A proline at the start of a helix is the landmark of this site on a bacterial acetyltransferase, where helix, strands and loops offer a mix of nonpolar and charged side chains.

Target sequence: MTFLHLRPGRGAVDQPDLVRIWRRAVDATHDFLAPADRDEIQAKLATDYLPAVTLTVAERAGAPVGFSGVAGDGLEMLFVDPDSRGSGVGTALLEQAITEQGVRRVEVNEQNPAATGFYLHRGFEIVGRSDTDADGRAYPLLRLRLRGSGPLA

Starting minibinder, 68 residues: SMEKKLEQHKRWLEQFAKLIKDHNDTLTPKQRKILIAILEHQKKWFLKDGFDDKKIIDKFKELIKQLQ

Modelled complex:
């Protein structure tokens, strides 16, 4: 058993590892994404998407195995290398994001029920749905919010 | 391949059934309507991909009924 270590992202130094983790995770769990869309998202990951969030990297034996990206109270990214799935990496990243970064909301692909179940087990509830993703692609999203964290009046 | 697509649909349905089983007691009427719409959409895609397995179609219908 190797111990899991969470650390802040290091910007450009981490990007090759995070892009690799993202692609491996997406290829394993997002088979509904057209290959062209995966390629387009990957091309923007280092230049547009990763720089737009606060990154936390999960390491095992000195190697990155997962990461989260937070913006405001939103968890914008949570990806785990497929070889590390089911070993607590996703839970550790989510718990850190909630307790230390104030995360209260997440969007998940409607076409990925396992991810929806993951968040429901961790106290999130479904509060809405969009027909498209943030870039306007026809990949429906479910909006989830941590129970008891609704908008202030 | 058709075999890979069929396995993807079966896996999706198994995952979705587990989601319903685990959370049905706490779902609001609004959440139930969302989940029903998702099931109806996914059943459409199953049929559009050319599959007609009655056991799987009946499973979609069963899950929708559980949420109603």
């Amino acid at each position: 058993m190797t111990f899991l270590h969470l650390r802040p992202g290091r910007g450009a130094v981490d990007q090759p590892d995070l892009v690799r983790i993202w692609r491996r995770a997406v290829d394993a769990t997002h088979d509904f994404l057209a290959p062209a869309d995966r390629d387009e998202i990957q091309a923007k990951l280092a230049t547009d998407y990763l720089p737009a969030v606060t990154l936390t990297v999960a390491e095992r034996a000195g190697a990155p195995v997962g990461f989260s990206g937070v913006a405001g109270d939103g968890l914008e990214m949570l990806f785990v290398d497929p070889d590390s799935r089911g070993s607590g990496v996703g839970t550790a990243l989510l718990e850190q994001a909630i307790t230390e970064q104030g995360v209260r909301r997440v969007e998940v692909n409607e076409q990925n029920p396992a991810a929806t179940g993951f968040y429901l087990h961790r106290g999130f509830e479904i509060v809405g749905r969009s027909d498209t993703d943030a870039d306007g692609r026809a990949y429906p999203l479910l909006r989830l919010r941590l129970r008891g964290s609704g908008p202030l009046a | 391949s058709m075999e890979k697509k069929l396995e993807q649909h079966k896996r999706w349905l198994e995952q979705f059934a587990k989601l319903i089983k685990d959370h049905n007691d706490t779902l609001t009427p609004k959440q139930r309507k969302i989940l029903i719409a998702i099931l109806e959409h996914q059943k459409k895609w199953f049929l559009k991909d050319g599959f007609d397995d009655k056991k799987i179609i009946d499973k979609f219908k069963e899950l929708i009924k559980q949420l109603q």

That proline, Pro113, meets Trp12, Gln15 and Phe16 of the binder's first helix, while the binder's second helix lies against target Glu110, Ile126 and Leu142. All structures and outcomes here are computed, and only experiments could confirm them. Each variant is compared with the reference, the best design so far.

Problem: How does R11E, a charge reversal in the binder's first helix, affect the starting design?

Solution: The variant ranks lower. Arg11 forms a salt bridge with target Asp31, whereas the glutamate variant cannot be placed reliably on the target. Losing that attraction, and bringing like charges together, is the likely cost.

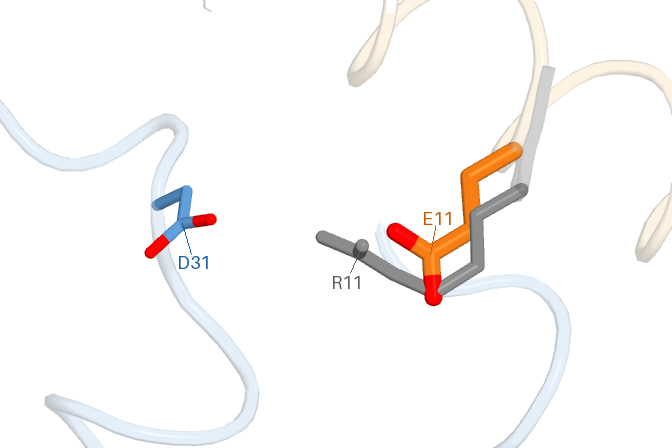
R11E is shown beside target Asp31, with the old side chain gray, the new one orange and the target's residues blue. Dashes in these pictures mark polar contacts in a single prediction; a bond that most other predictions lack is treated as absent in the text.

Problem: What follows from Q8H, about a turn earlier in that helix?

Solution: The rank is essentially unchanged, so Gln8 stays. Glutamine only grazes target Asp31; histidine hydrogen-bonds to it and rests against target Phe32. The added contacts bring no evident benefit.

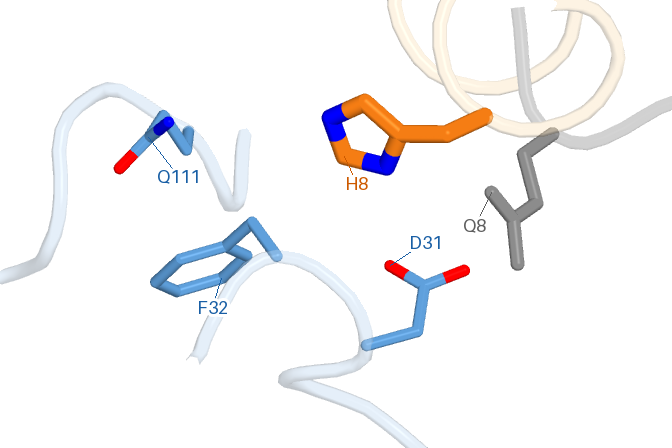
Q8H is shown with target Asp31, Phe32 and Gln111.

Problem: How does R11Y, which puts an aromatic ring in the first helix, fare?

Solution: It underperforms in silico. Neutral tyrosine cannot reproduce the salt bridge to target Asp31, and no dependable binding arrangement emerges. Together with R11E, this suggests that arginine's positive charge matters.

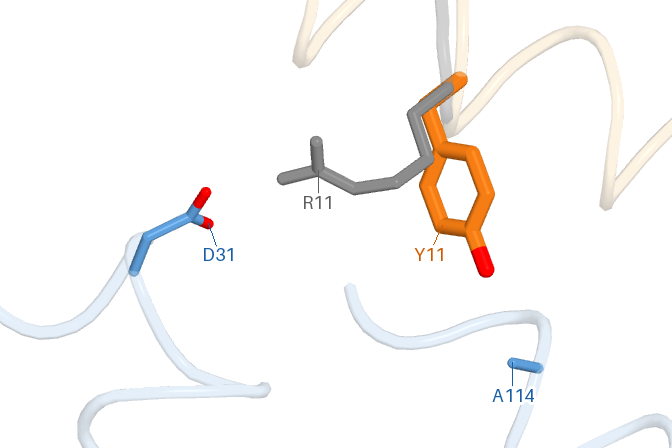
R11Y appears with target Asp31 and Ala114.

Problem: In the second helix, I38F enlarges a nonpolar side chain. What happens?

Solution: The variant is far inferior by the score. Ile38 fits against target Glu110 and Leu142, but with phenylalanine the binder's placement is uncertain. The ring may need more room than this spot offers.

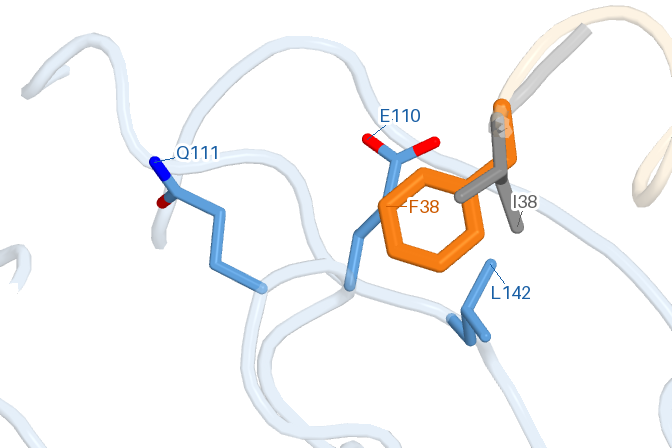
The I38F variant is laid onto the earlier design's pose, beside target Glu110, Gln111 and Leu142.

Problem: What happens when I38V shortens the same side chain?

Solution: This variant ranks far higher and becomes the reference. Valine keeps the contact with target Glu110 and gives up the one with Leu142. Given the phenylalanine result, a smaller side chain probably lets the helix settle with less crowding.

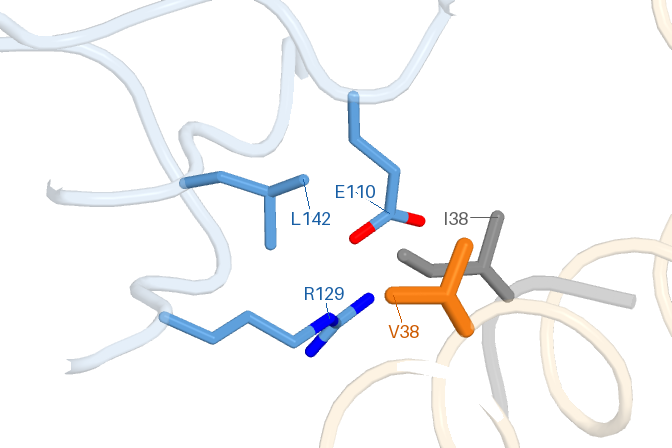
I38V is drawn with target Glu110, Arg129 and Leu142.

Problem: With Val38 in place, how does L19Y in the first helix compare?

Solution: It is predicted to bind much more weakly. Leu19 nestles against target Pro113, Thr116, Gly117 and Leu120; tyrosine meets Leu120 and Ile126, and the binder shifts. Binder Phe16 trades target Pro113 for Leu142, and binder His41 reaches target Pro140, but the Arg11 salt bridge breaks and binder His23 leaves target Leu120. Tyrosine seems too bulky for leucine's niche.

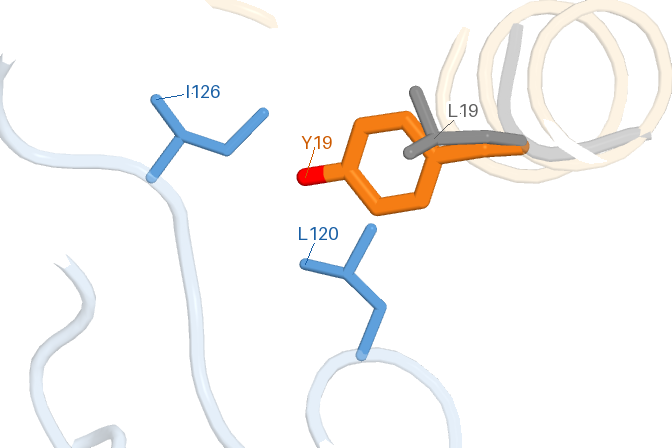
L19Y is shown with target Leu120 and Ile126, with the old binder laid onto the new pose.

Problem: What is the effect of I34W in the second helix?

Solution: A weaker binder is expected. Ile34 touches target Ile126 and Gly128, and tryptophan adds Val127 and Arg129. Binder Val38 and Trp45 gain contacts with target Leu142 and Pro140, respectively, while binder Lys30 loses its hydrogen bond to the backbone of target Val127. That loss, or the strain of fitting a large ring, may outweigh the broader contact.

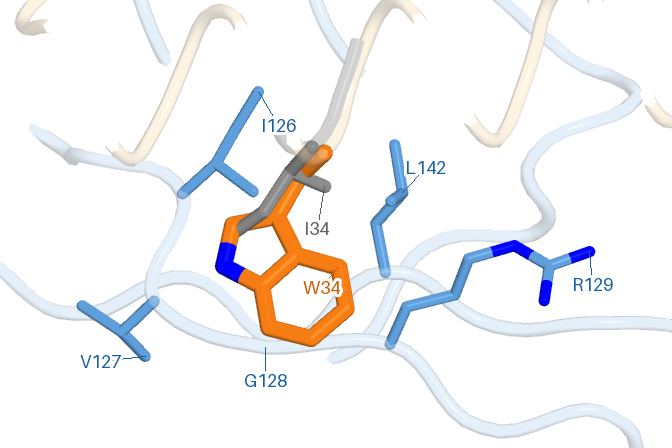
I34W appears among target Ile126, Val127, Gly128, Arg129 and Leu142.

Problem: Q15M replaces a polar amide in the first helix with a nonpolar chain. Where does it rank?

Solution: It ranks far lower. Gln15 lies against target Pro113, and methionine keeps that contact while adding Ala114. The contacts do not explain so large a drop.

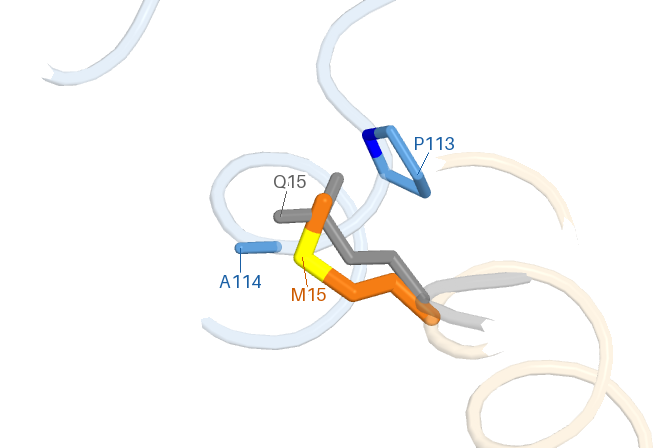
Q15M is drawn beside target Pro113 and Ala114.

Problem: How does the first-helix substitution Q8H behave now that the reference carries Val38?

Solution: Again it ranks about level and is not kept. Here Gln8 touches target Asp31 and hydrogen-bonds to its backbone. Histidine also touches and bonds to Asp31 and adds target Phe32, while binder Gln31 gains a hydrogen bond to target Glu125. Either polar side chain appears adequate at position 8.

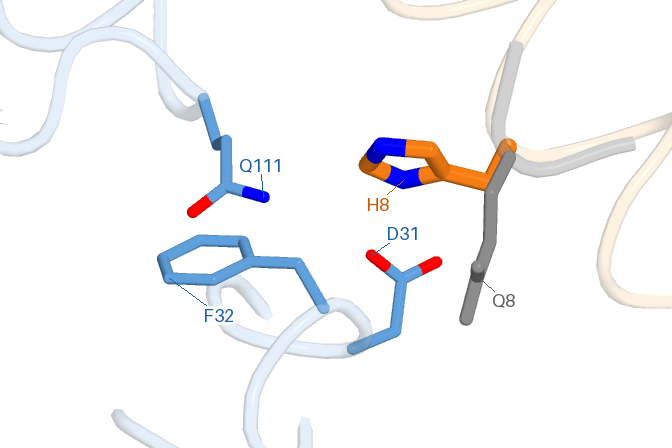
Q8H appears with target Asp31, Phe32 and Gln111.

Problem: W12F gives the first helix a smaller aromatic side chain. What is the result?

Solution: The variant outperforms the reference in silico and replaces it. Phenylalanine preserves tryptophan's packing against target Gln111 and Pro113, though not its hydrogen bond to the Glu110 backbone. Binder Gln15 gains contact with target Ala114 and binder Gln31 bonds to target Glu125, while binder Lys30 loses its bond to the target's Val127 backbone. The smaller ring may let the interface seat more comfortably.

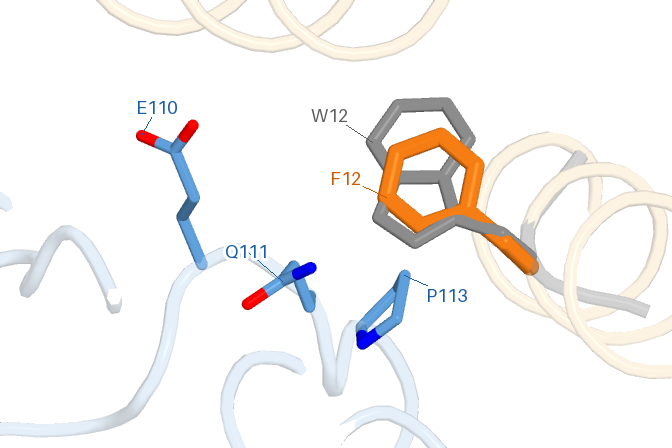
W12F is shown with target Glu110, Gln111 and Pro113.

Problem: On the reference with Phe12 and Val38, what does Q31F in the second helix do?

Solution: Much weaker binding is predicted. Binder Gln31 hydrogen-bonds to target Glu125 and the backbone of Ile126, and also leans on Ile126. A phenylalanine side chain can make neither bond, which may be why this variant finds no convincing position on the target.

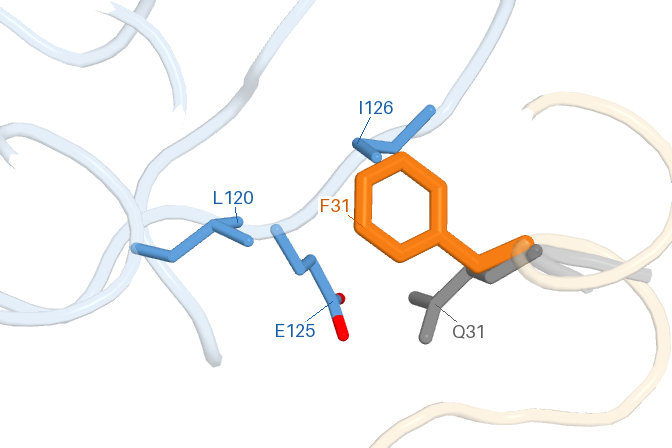
The Q31F variant is laid onto the earlier design's pose, near target Leu120, Glu125 and Ile126.

Problem: How does F12M, exchanging a first-helix ring for a flexible chain, compare?

Solution: The two are comparable by the score, and Phe12 stays. Methionine covers the same target residues, Gln111 and Pro113, suggesting that nonpolar packing matters more than aromaticity. Elsewhere, binder Lys30 meets target Val127, binder Gln31 touches target Glu125 without its hydrogen bond, and target Arg129 exchanges contact with binder Ile34 for a hydrogen bond with binder His41.

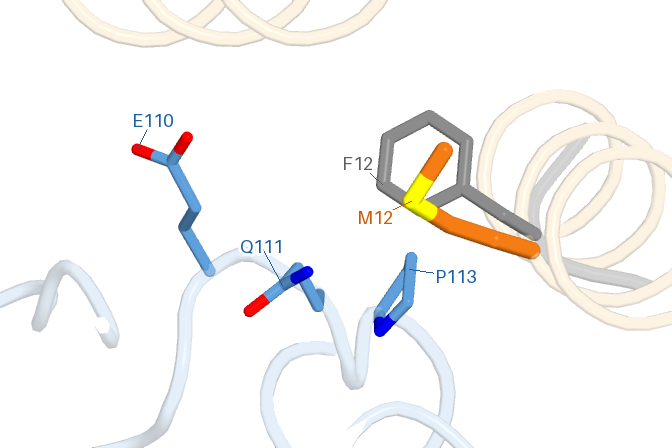
F12M is drawn with target Glu110, Gln111 and Pro113.

Problem: What comes of K30H in the second helix?

Solution: Predicted binding is about the same, so Lys30 remains. Both side chains merely brush target Val127, as befits a peripheral position. Binder Gln42 gains a hydrogen bond to target Glu110, and binder Ile34 loses contact with target Arg129.

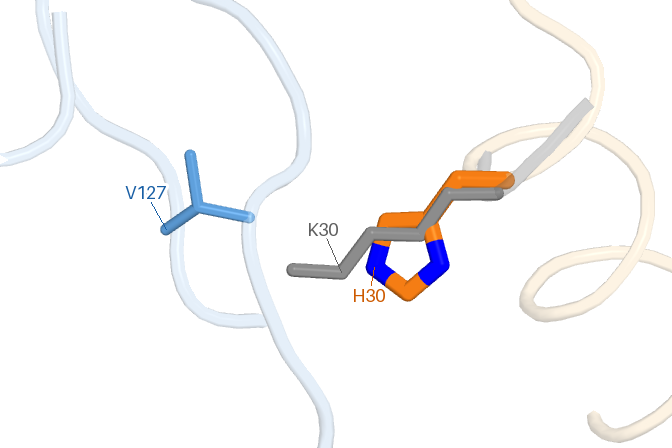
K30H appears beside target Val127.

Problem: F12H places a polar ring in the first helix. How does it fare?

Solution: It is inferior by the score. Histidine leaves phenylalanine's partners, target Gln111 and Pro113, to hydrogen-bond with target Asp31 and touch Phe32. Binder Lys30 and Gln42 gain hydrogen bonds, while binder Gln31 loses its bond to target Glu125 and binder Ile34 parts from target Arg129. Tryptophan, phenylalanine and methionine all cover the proline, so leaving it is a plausible cost.

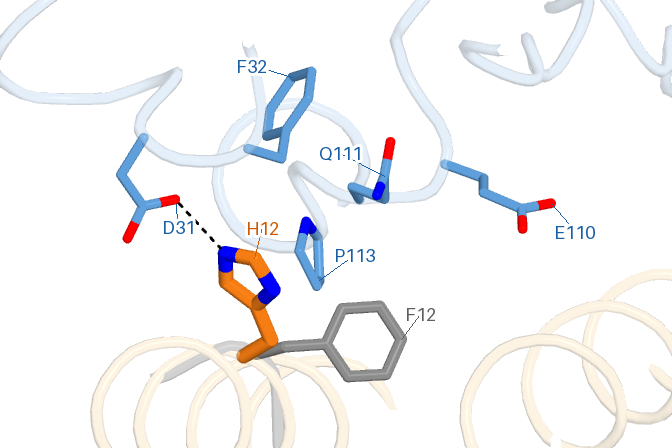
F12H is shown among target Asp31, Phe32, Glu110, Gln111 and Pro113.

Problem: Where does H23N, farther along the first helix, rank?

Solution: It roughly ties with the reference and is not adopted. His23 contacts target Leu120 and His121, while asparagine reaches only Leu120, so the His121 contact seems dispensable. Contacts elsewhere rearrange as they do with F12M.

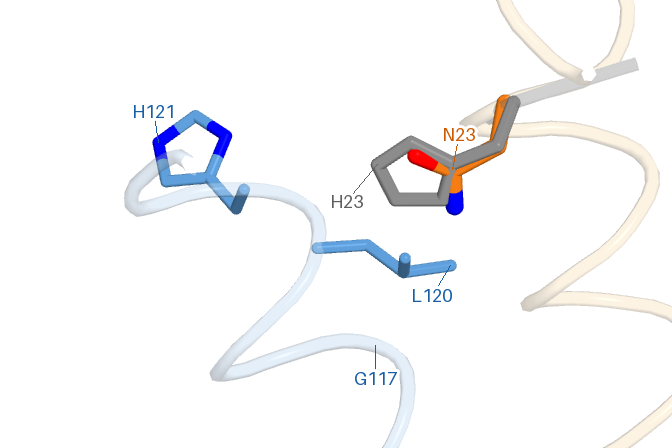
H23N is drawn with target Gly117, Leu120 and His121.

Problem: What does a nonpolar ring at that position, H23F, do?

Solution: The rank hardly moves, and His23 stays. Like histidine, phenylalanine rests on target Leu120 and His121. Binder Asp22 gains a hydrogen bond to target His121, while binder Gln31 loses its bond to target Glu125. Position 23 appears to tolerate varied chemistry.

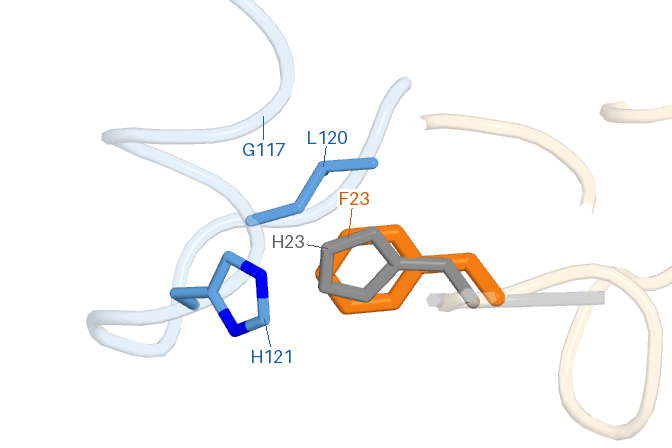
H23F appears with target Gly117, Leu120 and His121.

The best design overall carries I38V and W12F. It ranks far higher than the start, and its interface is predicted with confidence.

Final sequence: SMEKKLEQHKRFLEQFAKLIKDHNDTLTPKQRKILIAVLEHQKKWFLKDGFDDKKIIDKFKELIKQLQ

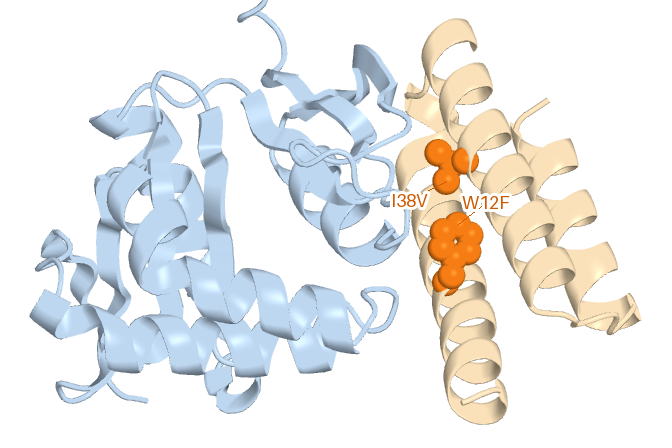
The whole final complex shows the target in pale blue and the binder in pale orange, with the side chains changed by W12F and I38V as orange spheres.

On the binder's first helix, the predictions favor Phe12, Gln15 and Phe16 gathered around target Pro113, with Arg11 pairing with target Asp31 and Leu19 lying against the target's helix. Position 12 does best with a moderately sized nonpolar side chain, phenylalanine or methionine. On the second helix, they favor Gln31 for hydrogen bonds to target Glu125 and Ile126, Ile34 against that same strand, and a small valine at position 38 beside target Glu110. Binder positions 8, 23 and 30 accept the substitutions tried.

The predictions argue against removing the positive charge at binder position 11, placing histidine at 12 or methionine at 15, and introducing bulky aromatic rings at 19, 31, 34 or 38. In these models, a side chain's fit appears to matter more than how many target residues it reaches.